A surface that mixes charged side chains with small nonpolar ones poses a double problem: a binder has to cover the greasy patches while giving partners to the charges it shields from water. This site, on a DUF982 domain-containing protein from Rhizobiaceae, sets several arginines and a glutamate among alanine, valine and other hydrophobic residues. Every structure and change in binding described here is computed, not measured.

The target sequence is: MPWTIPLTVRLSNGLTHTFASVYEALDFLENEWPLRKGERYERAVRTCRRALNRMTPAAVAREAFIAACLEAGMPLVMASPSREPQGDSVKAAQRA

The starting minibinder, 86 residues long, is: MNKEEKMMKKILYIALIILIDLGLPPSYVRRVREYLERTAKSAADLQKLVRRILEENGVSDYPNFEDFDDDFVDFLEERAEYYLSQ

The two are predicted to dock like this:
């Protein structure tokens, strides 16, 4: 279930990753998430699963995933050609 | 806000977020917001208008609006209003 506009996130390890689909986001939530708790984390998992079952639009799952990323301290990266240093890796990389 | 007003807010911002995430320009999305606010008389009426707008933009999957809590709708509103402020 692809997104029209991919989502680029600075992960807790400081590297950026681009998510292009609900499946990719759910896979990351289930297998790679730094701390598997929090209301927005739980909502993102639920919402992504619902989108894969065609109960919710992919765009809504995209926004739920964004909310979870922000909760975990993984900010969105706008269409930047290079990685920018930020302080979020010190604080948010270890907390939800 | 009464139950119908909450439902209309939910329908509106979910619709706007879908259009935004399609990459449609802020000016178009602002016109859609104004049209819907001006024209819709009820939650049922708003759903019908939204379905037509989404179909015109190639979206055939229509959400079950009952599935979204108020906190998430508030998040979507903040996201949408930020986009529209450009």
């Amino acid at each position: 279930m692809p997104w029209t506009i991919p989502l680029t996130v600075r992960l807790s390890n400081g590297l950026t990753h681009t998510f292009a689909s609900v499946y990719e986001a759910l896979d990351f939530l289930e297998n790679e998430w730094p701390l598997r708790k929090g209301e927005r984390y739980e909502r993102a998992v639920r919402t992504c699963r619902r989108a894969l079952n065609r109960m919710t639009p992919a765009a809504v799952a995209r926004e739920a995933f964004i909310a979870a990323c922000l909760e975990a301290g993984m900010p969105l990266v706008m269409a930047s050609p290079s990685r920018e240093p930020q302080g979020d890796s010190v604080k948010a990389a270890q907390r939800a | 806000m009464n139950k119908e007003e909450k439902m209309m807010k939910k329908i509106l911002y979910i619709a706007l977020i879908i259009l935004i995430d399609l990459g449609l320009p802020p000016s178009y999305v602002r016109r859609v917001r104004e049209y819907l606010e001006r024209t819709a008389k009820s939650a049922a009426d708003l759903q019908k208008l939204v379905r037509r707008i989404l179909e015109e933009n190639g979206v055939s999957d229509y959400p079950n609006f009952e599935d979204f809590d108020d906190d998430f709708v508030d998040f979507l509103e903040e996201r949408a209003e930020y986009y529209l402020s450009q």

Each trial makes one substitution in the parent, meaning the best design so far.

When you put Ile17Asn into the binder, predicted affinity for the target falls sharply. Ile17, in helix 1, rests against target Glu63, and the variant cannot be placed on the target reliably. A polar amide probably makes a poor replacement for that hydrocarbon surface.

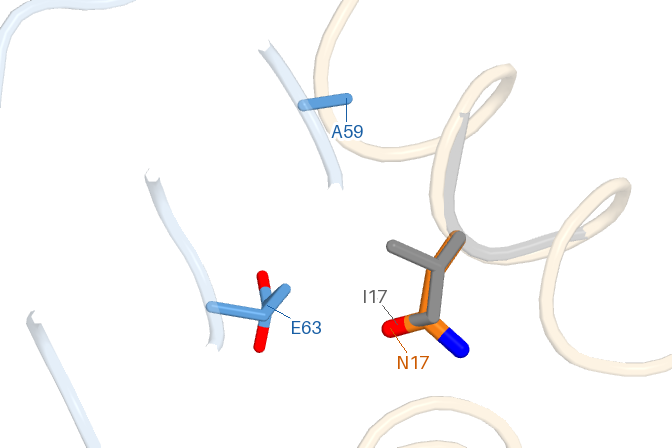
Ile17Asn is overlaid on the parent's pose, with the old side chain gray, the new one orange, and target Ala59 and Glu63 blue. Here and below, any dashes link polar atoms that lie close in one sampled model; only those that persist from model to model count as bonds in the text.

In silico, the Glu56Arg variant's affinity improves over the parent's. Neither side chain at this helix 3 position keeps in touch with the target, so contacts do not explain the gain. Arg56 is carried forward.

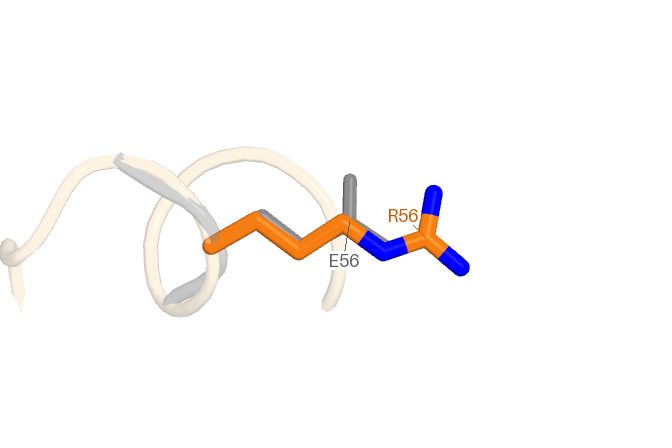
Glu56Arg is shown with the old binder overlaid on the new pose and no target residue near enough to draw.

Between the parent and the Phe75Trp variant, the better predicted binder is the parent. Phe75, in helix 4, lies across target Glu63, Ile66, Ala67 and Leu70. Tryptophan keeps the last three and hydrogen bonds to the Glu63 backbone, but binder Phe72 loses Glu63 and binder Ile18 loses target Ala59. The larger ring may disturb the surrounding fit.

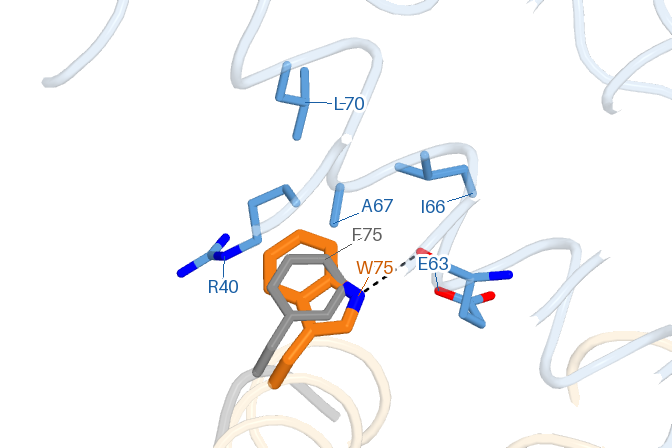
Phe75Trp is shown with target Glu63, Ile66, Ala67 and Leu70.

Put simply, Asp67Trp is predicted to make the binder stick less tightly. Asp67, in a loop, forms a salt bridge with target Arg50, whereas tryptophan finds no lasting partner. Binder Ile18 also parts from target Ala59, but the missing charge pair is the more direct explanation.

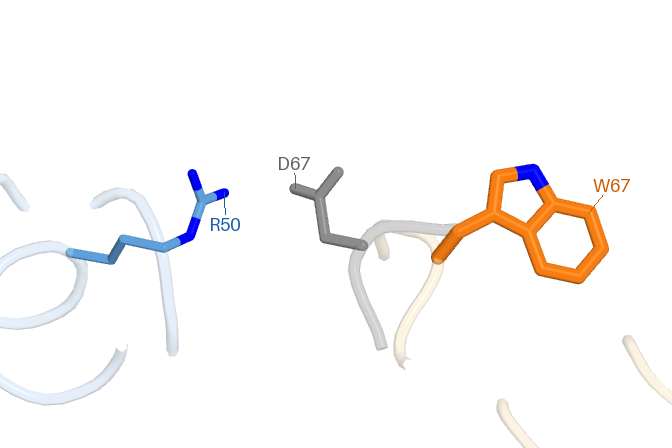
Asp67Trp is shown with target Arg50.

With Asp21Ala in the binder, computed affinity falls. Asp21, in helix 1, touches target Ala59 and forms a salt bridge with target Arg62, but sits near the like charge of Glu63. Alanine retains only Ala59. Although binder Tyr83 picks up a hydrogen bond to Arg62, removing the repulsion apparently does not repay the lost bridge.

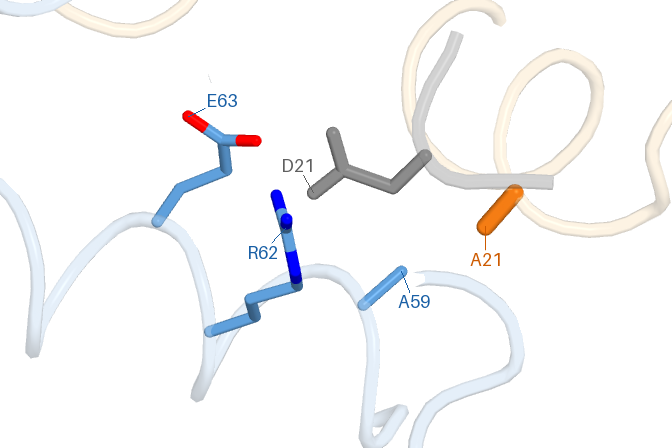
Asp21Ala is shown with target Ala59, Arg62 and Glu63.

The Leu76Phe variant's modelled affinity declines steeply relative to the parent's. Both side chains at this helix 4 position lean on target Glu63, but the binder shifts, bringing its Asp61 against target Pro57. The movement suggests that a rigid ring does not fit the space leucine fills.

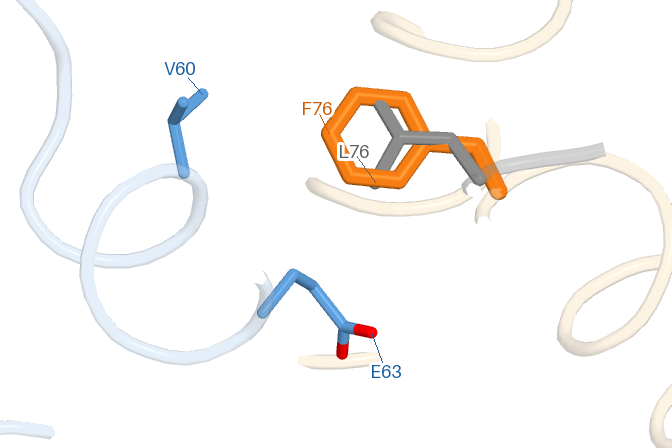
Leu76Phe is shown with target Val60 and Glu63.

Of the parent and the Asp21Asn variant, the one expected to bind better is the variant. Asparagine stays against target Ala59 and trades the salt bridge for hydrogen bonds to both target Arg62 and Glu63. An amide can accept a hydrogen bond from arginine and donate one to glutamate without charge repulsion, which probably explains the gain. Binder Ile18 loses Ala59 here too, so that contact seems dispensable. Asn21 joins Arg56 in the parent.

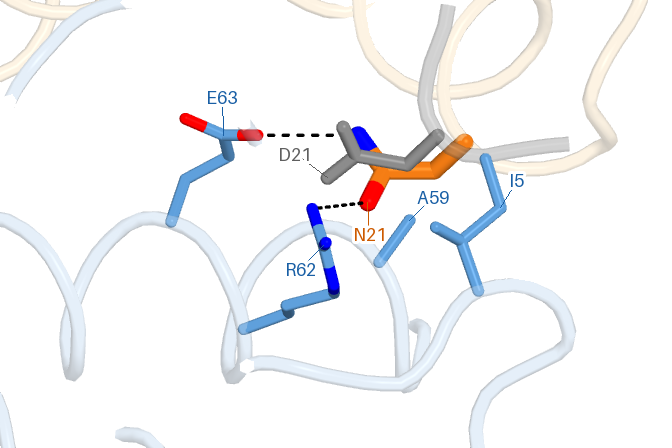
Asp21Asn is shown with target Ile5, Ala59, Arg62 and Glu63.

Arg79His makes the binder stick far less tightly in the model. Arg79, in helix 4, lies near the like charge of target Arg62, yet forms a salt bridge with target Glu63 and a hydrogen bond to the backbone of target Ala93. Histidine manages only a hydrogen bond to Glu63, the binder moves, and its Tyr82 leaves target Gln94. A shorter, mostly neutral side chain probably lacks the necessary reach and charge.

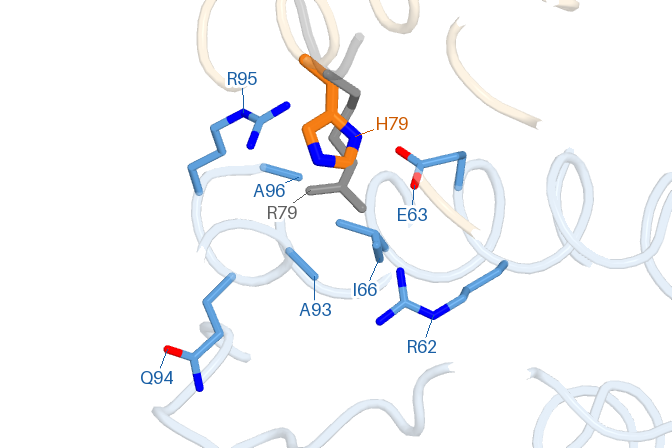
Arg79His is shown with target Arg62, Glu63, Ala93 and Gln94.

When you introduce Ile17Leu, predicted affinity holds about level. Leucine meets target Glu63 as isoleucine does, suggesting that either hydrocarbon shape serves. The contacts of binder Arg79 with target Ala93 and binder Tyr82 with target Gln94 disappear at no evident cost. The parent keeps Ile17.

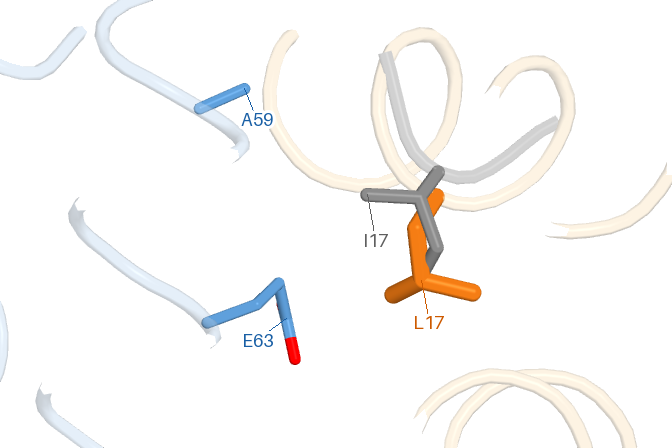
Ile17Leu is shown with target Ala59 and Glu63.

In silico, the Asn21Trp variant's affinity drops far below the parent's. Tryptophan spreads over target Ile5, Ala59 and Arg62 and keeps a hydrogen bond to Glu63, but gives up the one to Arg62. The binder repositions and lets go of target Ala93 and Gln94. The ring appears too bulky for the original arrangement.

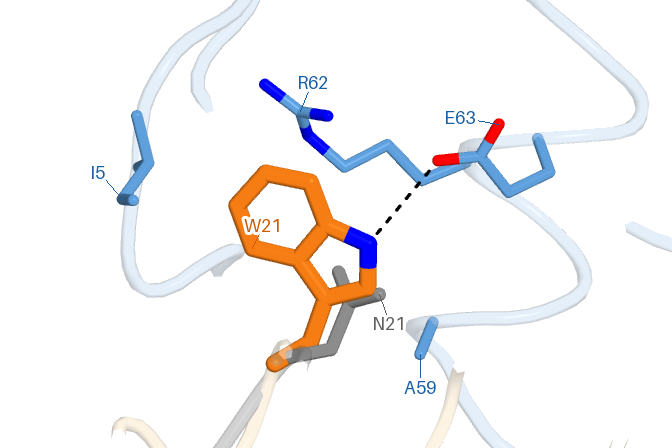
Asn21Trp is shown with target Ile5, Ala59, Arg62 and Glu63, the old binder overlaid on the new pose.

Set the Arg79Tyr variant beside the parent, and the better predicted binder is by far the parent. No dependable bound arrangement emerges, so tyrosine's contacts are unknown. Like histidine, it is ill equipped to replace the salt bridge to target Glu63, which strengthens the case for a positive charge here.

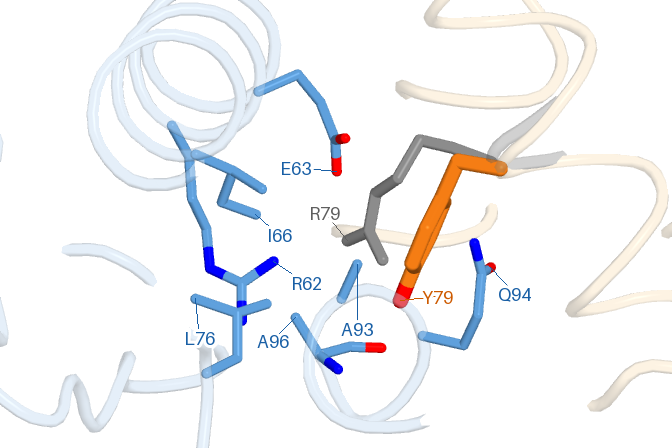
Arg79Tyr is overlaid on the parent's pose with target Arg62, Glu63, Ile66 and Ala93.

In short, Ile14Val is expected to make the binder stick more tightly. Ile14, in helix 1, only grazes target Val60, and the smaller valine has no persistent target contact. Binder Ile18, one turn along, now reaches Val60, so trimming one side chain may let its neighbour settle closer. Val14 is carried forward with Asn21 and Arg56.

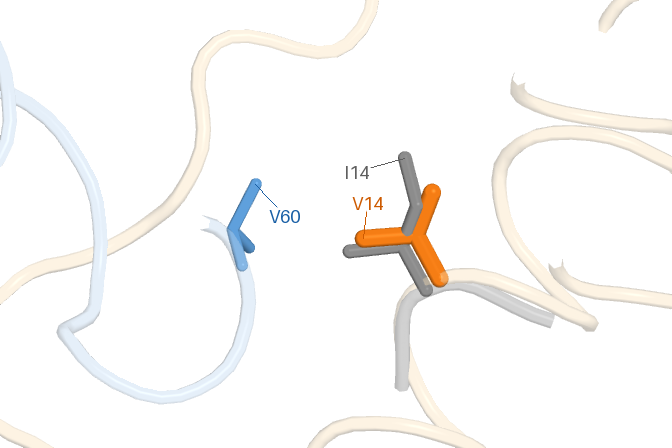
Ile14Val is shown with target Val60.

Put Phe72Lys into the binder, and computed affinity plunges. Phe72, in helix 4, nestles among target Arg43, Val60, Glu63 and Ala64, while the variant has no trustworthy placement. Lysine presumably cannot supply the ring's broad nonpolar face, and would bring a positive charge near Arg43.

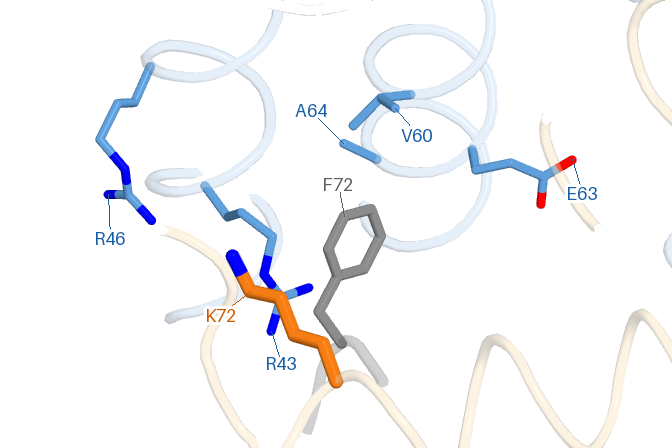
Phe72Lys is overlaid on the parent's pose with target Arg43, Val60, Glu63 and Ala64.

The Asn21Asp variant's modelled affinity declines greatly from the parent's. This reversal restores the salt bridge to target Arg62, but sacrifices the amide's hydrogen bonds and again sets a negative charge beside target Glu63. Binder Tyr82 also loses target Gln94. Satisfying both charged neighbours seems worth more than attracting one while repelling the other.

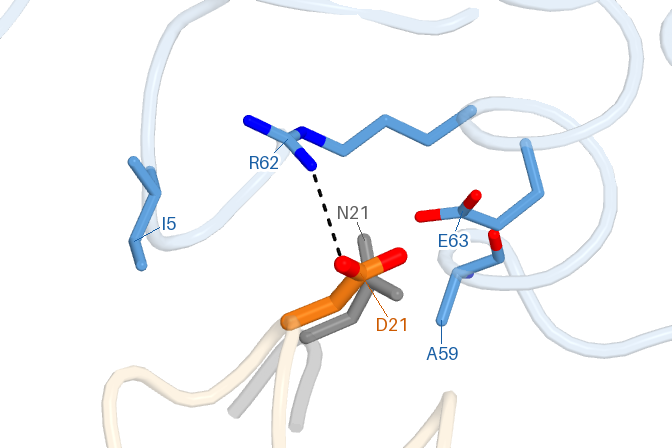
Asn21Asp is shown with target Ile5, Ala59, Arg62 and Glu63.

Of the parent and the Asn21Leu variant, the prediction favors the parent. Leucine touches target Ala59, Arg62 and Glu63, but its side chain cannot hydrogen bond. Binder Tyr83 now bonds to both charged residues, while binder Ile17 loses Glu63. Roughly matching asparagine's shape appears insufficient without its polar groups.

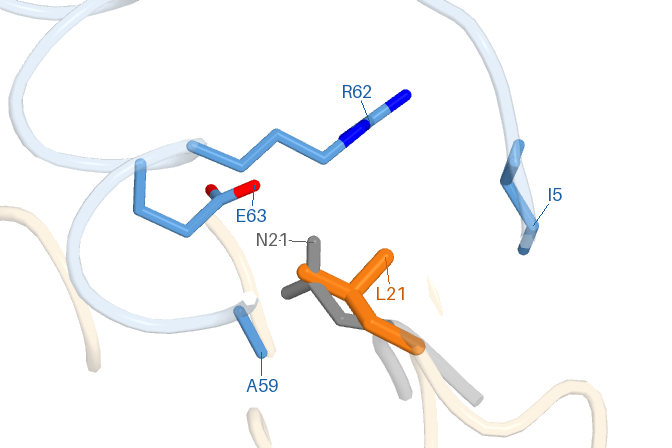
Asn21Leu is shown with target Ile5, Ala59, Arg62 and Glu63.

Put simply, Phe72Leu greatly loosens the binder's predicted grip. Leucine still reaches target Arg43 and Ala64 but misses Val60 and Glu63, and binder Ile18 loses Val60 too. New contacts, including a salt bridge from binder Asp69 to target Arg46, do not compensate. Taken with the lysine trial, this suggests that the ring's size and shape matter beyond hydrophobicity alone.

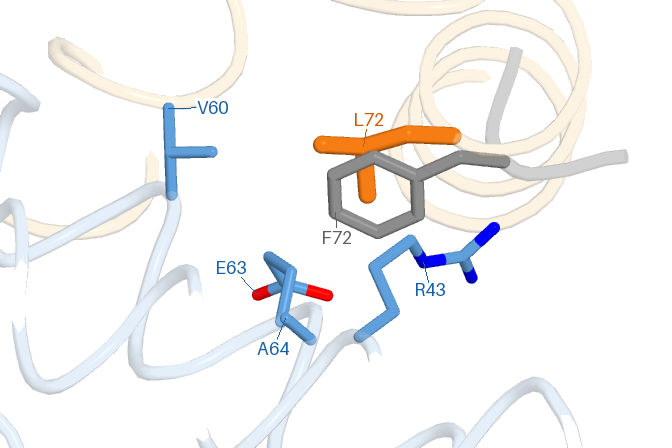
Phe72Leu is shown with target Arg43, Val60, Glu63 and Ala64.

When you put Ile17Lys into the binder, expected affinity falls a long way. Isoleucine's contact with target Glu63 does not become a salt bridge, for lysine holds on to nothing on the target. The binder shifts, its Ile18 leaving target Pro57 and its Asp61 leaving target Arg54. Together with asparagine and leucine, this points to a position that needs hydrocarbon despite the nearby acid.

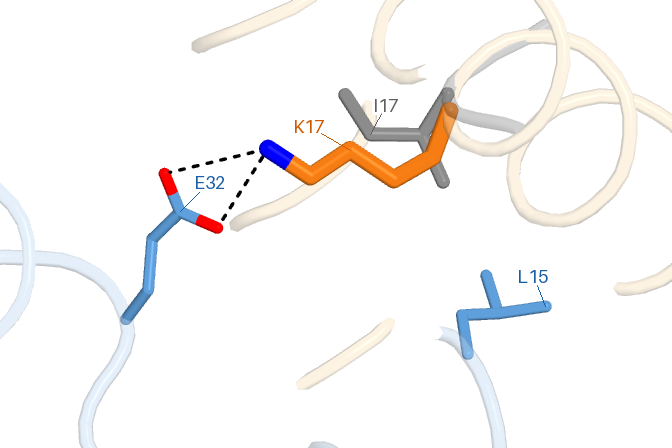
Ile17Lys is shown with target Leu15 and Glu32, the old binder overlaid on the new pose.

In silico, the Gly23Arg variant's affinity declines relative to the parent's. Gly23, in a loop, just brushes target Ile5. Arginine lies against target Thr4 and Ile5, but the salt bridge from binder Asp61 to target Arg54 is lost. That loss, or the loss of glycine's backbone freedom, may outweigh the added contact.

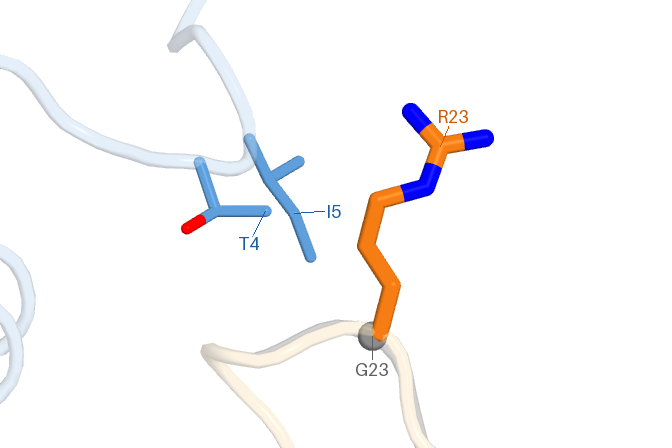
Gly23Arg is shown with target Thr4 and Ile5.

The best design of the series is Ile14Val + Asp21Asn + Glu56Arg, which has a confidently modelled interface and is predicted to bind far better than the start.

Its sequence is: MNKEEKMMKKILYVALIILINLGLPPSYVRRVREYLERTAKSAADLQKLVRRILERNGVSDYPNFEDFDDDFVDFLEERAEYYLSQ

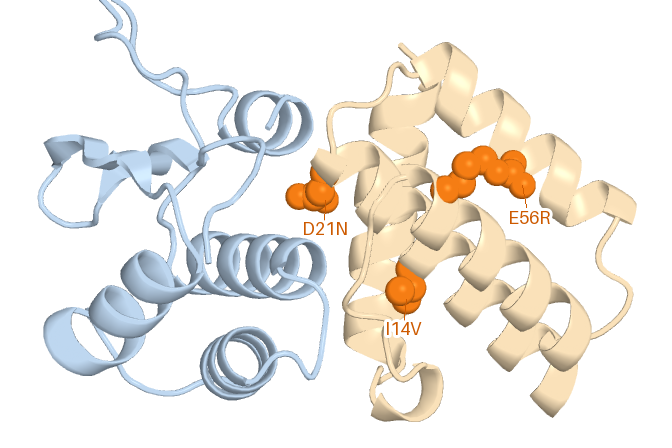
The final complex is shown with the target pale blue, the binder pale orange, and the Ile14Val, Asp21Asn and Glu56Arg side chains as orange spheres.

The predictions favor a binder that surrounds target Glu63 with both nonpolar packing and polar partners. The packing comes from isoleucine or leucine at binder position 17, phenylalanine at 72 and 75, and leucine at 76. The partners are arginine at 79, for the salt bridge, and asparagine at 21, whose neutral amide also serves target Arg62. Around this core, acidic binder residues pair with target arginines, though only Asp67 among them is tested directly. Valine at 14 and arginine at 56 are also favored, without steady target contacts of their own.

The same predictions argue against polar residues at binder position 17, against giving up the ring at 72 or the charges at 67 and 79, and against replacing the amide at 21 with an acid or a hydrocarbon. They also discourage extra bulk at 21, 23, 75 and 76, where the larger side chains tried still touch the target yet lower the computed affinity.